# Side-chain swaps in a minibinder for a FLYWCH-type domain

The target was a FLYWCH-type domain-containing protein from Papilionoidea.

Target sequence: MNDDGEANFIPTRKGSMLLVHNGYAFRLKNKLAYGKKQWYCTSRMKTGCHVDVTTVIHRHQNIVNRVRNTHNHPPPGFYRRTDGSFKIV

Starting binder: MREEVLKKFSREKVSKLMLYAYDGDMDEPDDIIEFYAMLGAMSEEQFDAVYADAEKWYNETQARKAAQ

Structure prediction before any mutation:
């Protein structure tokens, strides 16, 4: 089953955006054709977590198109700073 | 830890792993500490596997940029 809901994003301190899906955080790693993007779990190197999310642009919205693999770690903590940026803990 | 990692693994490979992990988005002082602590805990086999993954990503990324 495709995960076809609207993608959710949080800002980092340096102004980049992380994708949040089912309580997990993902960094943008590949910009593909036609606004398709591939996002890797932020724990990829640390735990060997190879979950990735693909988003597509549909009607000017980012939509979760595909999620591959299963996380090998619990969801991280999210700490919101006073400036509105997030730290993943 | 940083110097131990750079002695054990090449600076070039470590730099590519940093791009792979963060793509320039190391936004906390402890991200650097955590990155090097993670690498320092790796065996050579673990490092080689992670680097192969990073190298594949890097090469694919460069190919996509060249084709634009």

Every structure here was predicted, and each effect on binding came from a computed interface score rather than an experiment.

## Round 1: D25G and D27F

The starting design was the first template, the running best on which swaps were made. Two of its loop aspartates were replaced. D25 had hydrogen-bonded to target S16 and formed a salt bridge with target R27, while D27 had rested against target T12, R13 and K14, bonding to the R13 backbone.

The variant was far inferior by the score and had no reliable predicted pose. Lost negative charge or a floppier loop may have been responsible, but the two swaps could not be separated.

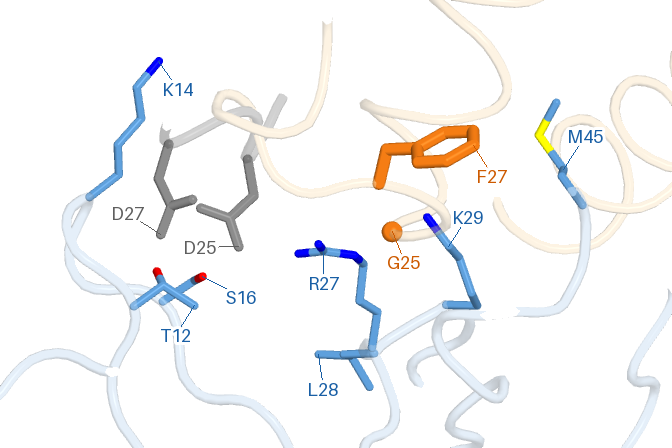
D25G and D27F overlaid on the template's pose, with old side chains gray, new ones orange and target residues, including T12, K14, S16 and R27, blue. Throughout, dashed lines are the polar contacts of just the one model drawn; the discussion ignores those that don't recur across predictions.

## Round 2: Y20W and M38N

Binder Y20 had packed against target Y40, R44 and M45, hydrogen-bonding to R44 and, through its backbone, to K29. Binder M38 had lain against target M45 and K46.

By the score, this pair was far inferior, and its placement was uncertain. Tryptophan lacks tyrosine's hydroxyl and asparagine is short and polar, so either could have spoiled the fit around target M45.

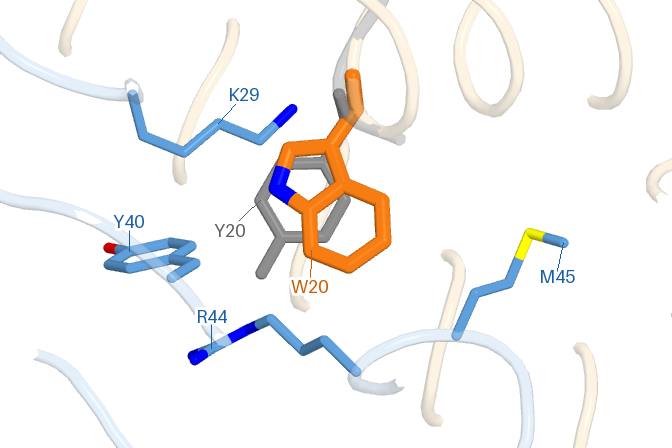
Y20W beside target K29, Y40, R44 and M45.

## Round 3: D27Y

Binder D27, which had touched target T12, R13 and K14, alone became tyrosine.

The swap was superior by the score and entered the template. Y27 only grazed target K14, and binder D25 lost its hydrogen bond to target S16. The contacts did not explain the gain, though the aspartate was evidently dispensable.

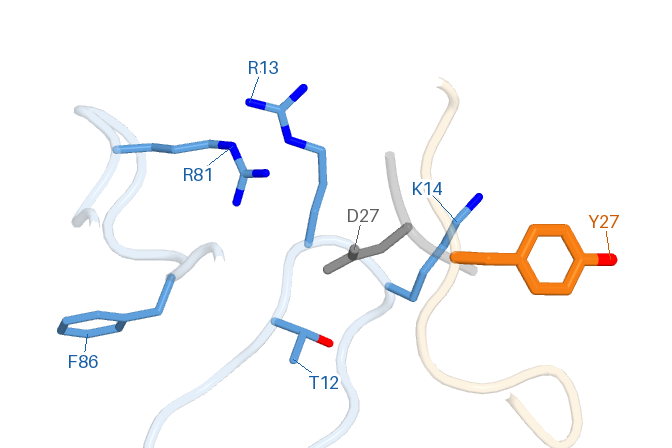
D27Y with target T12, R13, K14, R81 and F86.

## Round 4: Y27W

The binder's new tyrosine, in faint contact with target K14, gave way to tryptophan.

This proved far inferior by the score, leaving no trustworthy pose. The loop may have needed tyrosine's hydroxyl or its smaller ring. A role for the hydroxyl would also fit round 1, although phenylalanine was never tested alone.

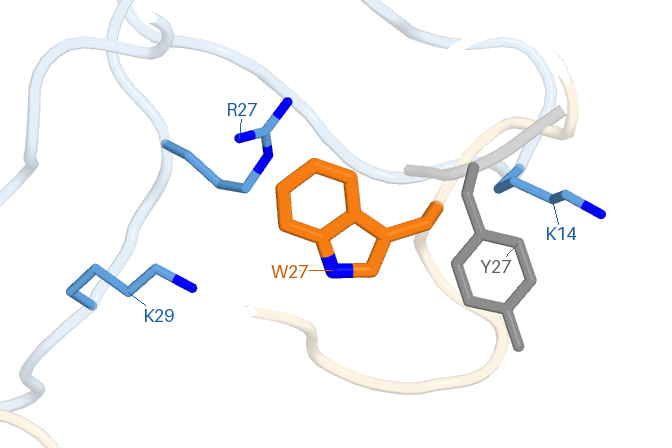
Y27W overlaid on the template's pose, near target K14, R27 and K29.

## Round 5: D30Y

Tyrosine replaced D30, which had formed a salt bridge from the binder's third helix to target K87.

The result was far inferior by the score, and the complex could not be modelled with confidence. A neutral ring cannot pair with lysine as a carboxylate does, which probably mattered here.

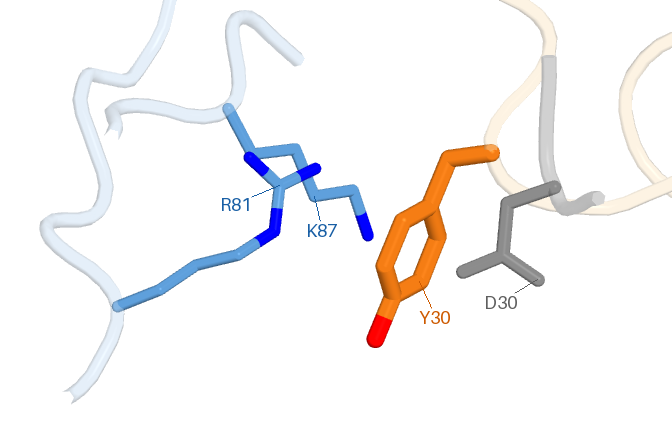
D30Y beside target R81 and K87.

## Round 6: D53Y

In the binder's fourth helix, D53 had been the salt-bridge partner of target R44. It too became tyrosine.

The score rated this far inferior, and no dependable pose emerged. Losing the charge pair was a likely cause, though the ring may also have crowded the site.

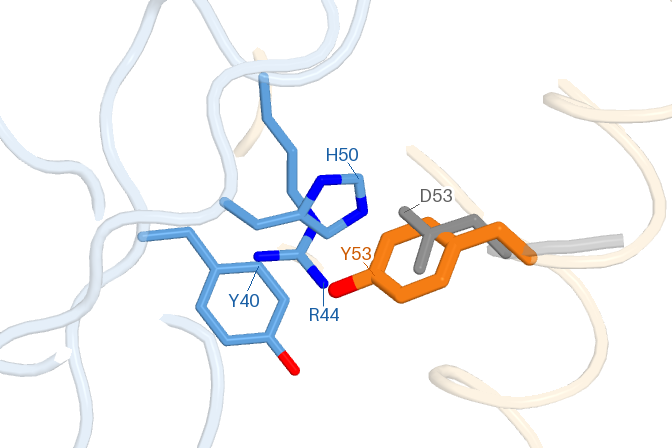
D53Y superimposed on the template's pose, with target Y40, R44 and H50.

## Round 7: Y22S and M38Y

Binder Y22, which had leaned on target R27, shrank to serine. Binder M38, against target M45 and K46, grew to tyrosine.

Together they were far inferior by the score, with the binding geometry unresolved. Serine may have offered too little surface, or a rigid ring may have fitted poorly where methionine could bend.

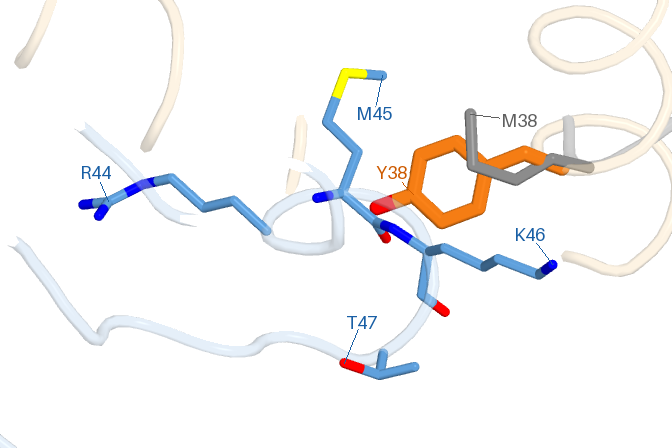
M38Y laid onto the template's pose, near target R44, M45, K46 and T47.

## Round 8: D30P

Binder D30, the partner of target K87, was changed to proline.

By the score the variant was far inferior, and it could not be placed reliably. Proline restricts the backbone and might have disturbed the helix, but the simplest explanation covering both it and tyrosine was the missing negative charge.

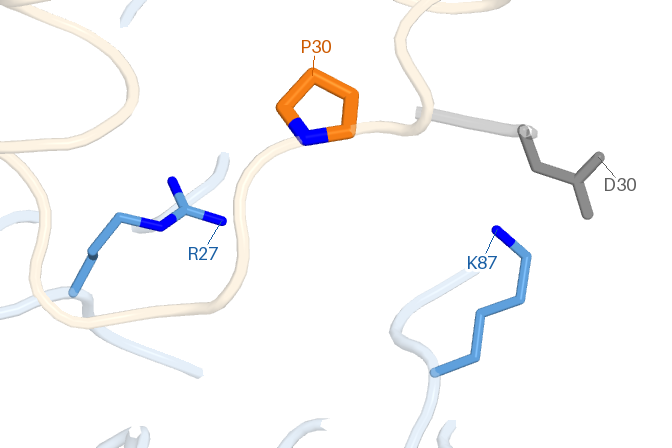
D30P overlaid on the template's pose, with target R27 and K87.

## Round 9: L17Y and W57F

Binder L17 had touched target M45. Binder W57 had packed against target K29 and Y40 and hydrogen-bonded to N30 and the K29 backbone.

The double swap came out far inferior by the score, without a credible pose. Phenylalanine lacks tryptophan's ring NH and some of its surface, while tyrosine might have crowded target M45. Neither swap could be singled out.

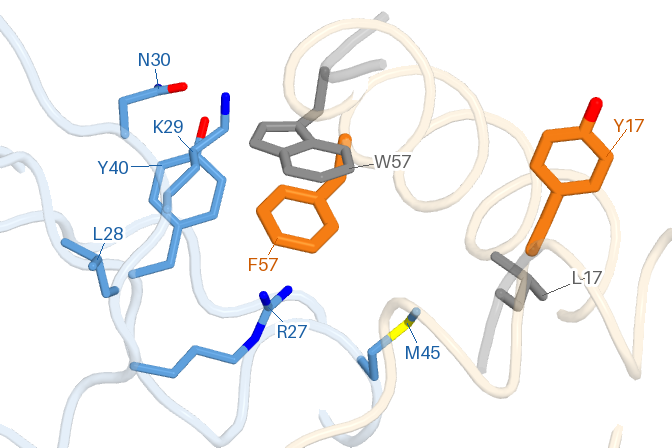
L17Y and W57F among target K29, N30, Y40 and M45.

## Round 10: E28M

Methionine replaced the binder's loop residue E28, which had lain against target R13 and formed a salt bridge with target R81.

This was far inferior by the score and gave no firm picture of the complex. Methionine has similar reach but no charge, suggesting that packing alone was not enough beside these arginines.

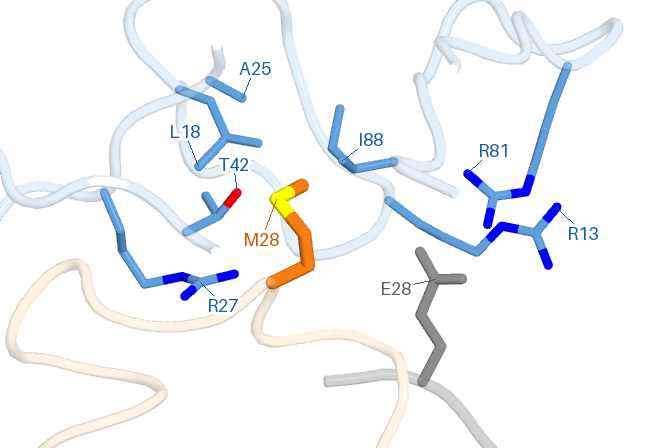
E28M superimposed on the template's pose, with target residues including R13, R27 and R81.

## Round 11: E34R

E34, on the binder's third helix, had only brushed target K87. Arginine reversed its charge.

The reversal was far inferior by the score, and the pose was uncertain. Repulsion from the target lysine was a plausible cause, since charges can interact without close contact.

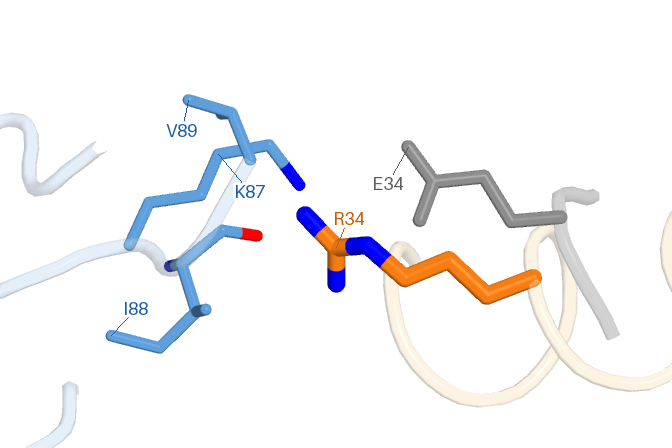
E34R laid onto the template's pose, near target K87, I88 and V89.

## Round 12: A21K

Lysine replaced A21 in the binder's second helix, where alanine had made a backbone hydrogen bond to target R27.

Superior by the score, A21K joined D27Y in the template. K21 kept the backbone bond and added packing against target M45, while binder Y20 gained contact with target K29. Lysine's long hydrocarbon stem probably suited the methionine well enough to offset bringing a positive charge to a basic surface.

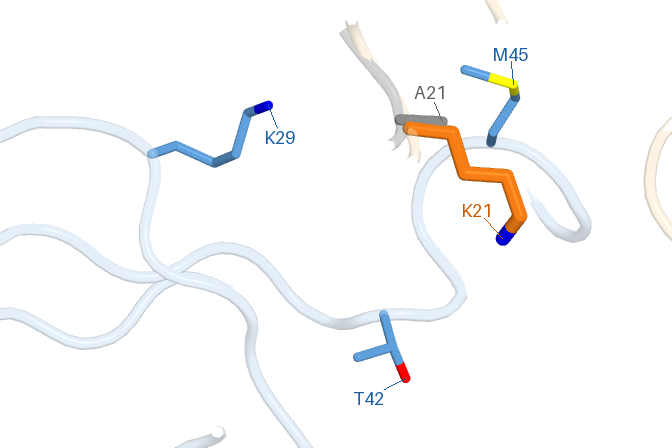
A21K with target K29, T42 and M45.

## Round 13: M38E

Binder M38, nestled against target M45 and K46, became glutamate.

The swap was inferior by the score and was dropped. E38 touched target K46 but no longer M45. Binder L17 and Y20 also lost contact with M45, although binder F35 gained it. An acid might seem a good neighbour for K46, but nonpolar packing around M45 apparently counted for more.

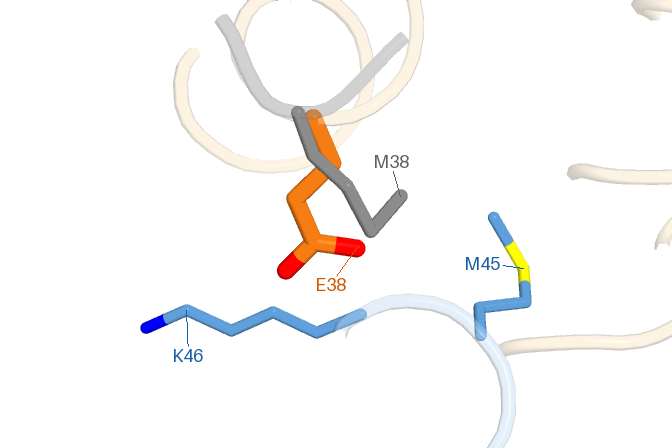
M38E beside target M45 and K46.

## Round 14: E34D and V50A

Two binder side chains were shortened: E34, which by now formed a salt bridge with target K87, and V50, which had packed against target M45 from the fourth helix.

The pair was superior by the score, and both swaps entered the template. D34 kept the salt bridge, while A50 hardly reached M45. Binder K21 gained a hydrogen bond to the backbone of target T42, and binder D53 added packing against target R44. Smaller side chains may have let the helices settle more snugly, but neither swap was tested alone.

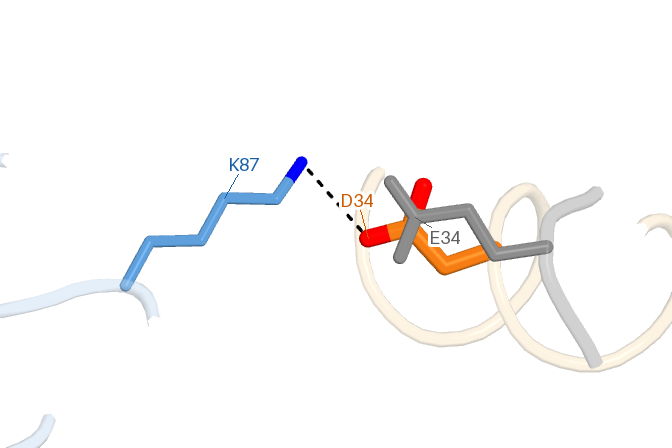
E34D beside target K87.

## Round 15: M38I

Isoleucine replaced binder M38, which had still been lying against target M45 and K46.

By the score this was far inferior, with no convincing pose. Being nonpolar was evidently not sufficient. Isoleucine branches close to the backbone and probably lacked methionine's reach and flexibility.

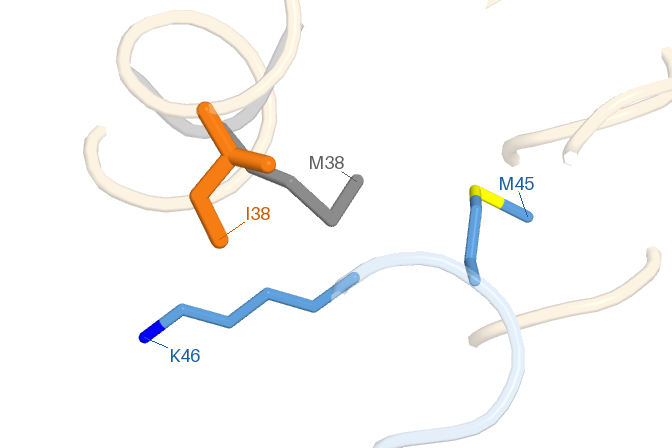
M38I overlaid on the template's pose, near target M45 and K46.

## Round 16: M38E

Glutamate again replaced binder M38, the neighbour of target M45 and K46, this time in the template carrying D34 and A50.

Here it was far inferior by the score, and methionine stayed. E38 touched both target residues, and binder F35 and L39 gained contact with M45. However, binder Y20 lost its M45 packing and binder K21 lost its bond to target T42. Those losses, or the cost of placing a charge in a nonpolar cluster, may have outweighed the new contacts.

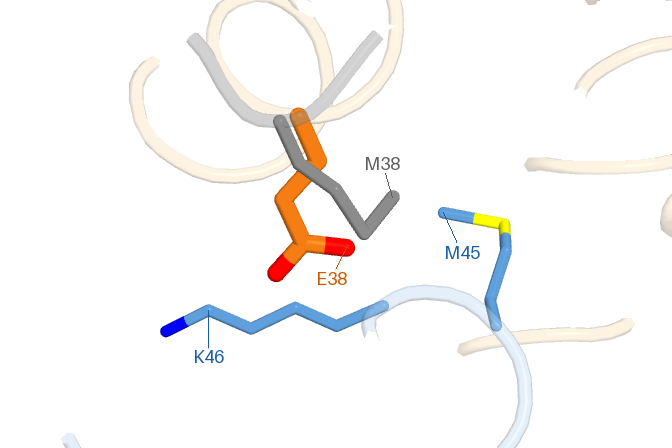
M38E in the later template, with target M45 and K46.

## The final design and what the target wants

The best design came from round 14. It carried A21K, D27Y, E34D and V50A, was far superior to the start by the score, and had a confidently predicted interface.

Final binder: MREEVLKKFSREKVSKLMLYKYDGDMYEPDDIIDFYAMLGAMSEEQFDAAYADAEKWYNETQARKAAQ

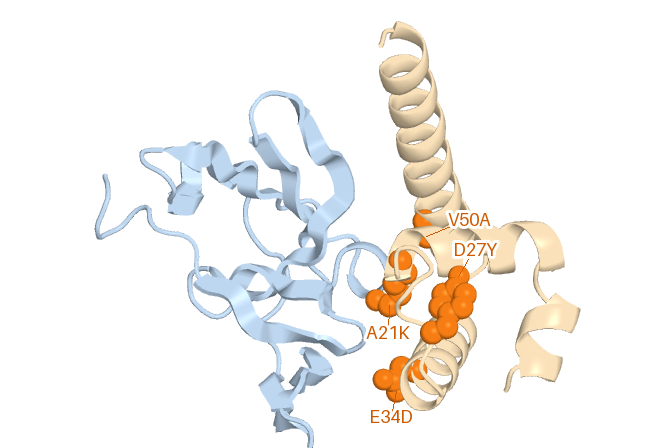
The whole final complex, with the target pale blue, the binder pale orange and side chains that differ from the start as orange spheres.

The predictions favored nonpolar packing around target M45, supplied by binder L17, Y20, M38, M42 and probably the stem of K21. Position 38 did best as a long, flexible methionine, while position 50 tolerated alanine.

They also favored acids facing the target's basic residues: binder E28 with target R13, D30 with R81 and K87, D34 with K87, and D53 with R44. Tyrosine was preferred at binder position 27, for reasons the contacts did not reveal.

The rest of the modelled interface combined packing with hydrogen bonds. Binder Y20 engaged target K29 and R44, K21 engaged R27 and T42, W57 engaged K29, N30 and Y40, and R64 engaged N30 and L32. Y20 and W57 were changed only in paired swaps, and R64 never was, so the case for keeping them rested mainly on their contacts.

The predictions argued against removing or reversing the charge at binder positions 28, 30, 34 and 53, putting tryptophan at 27, or placing an acidic or branched side chain at 38.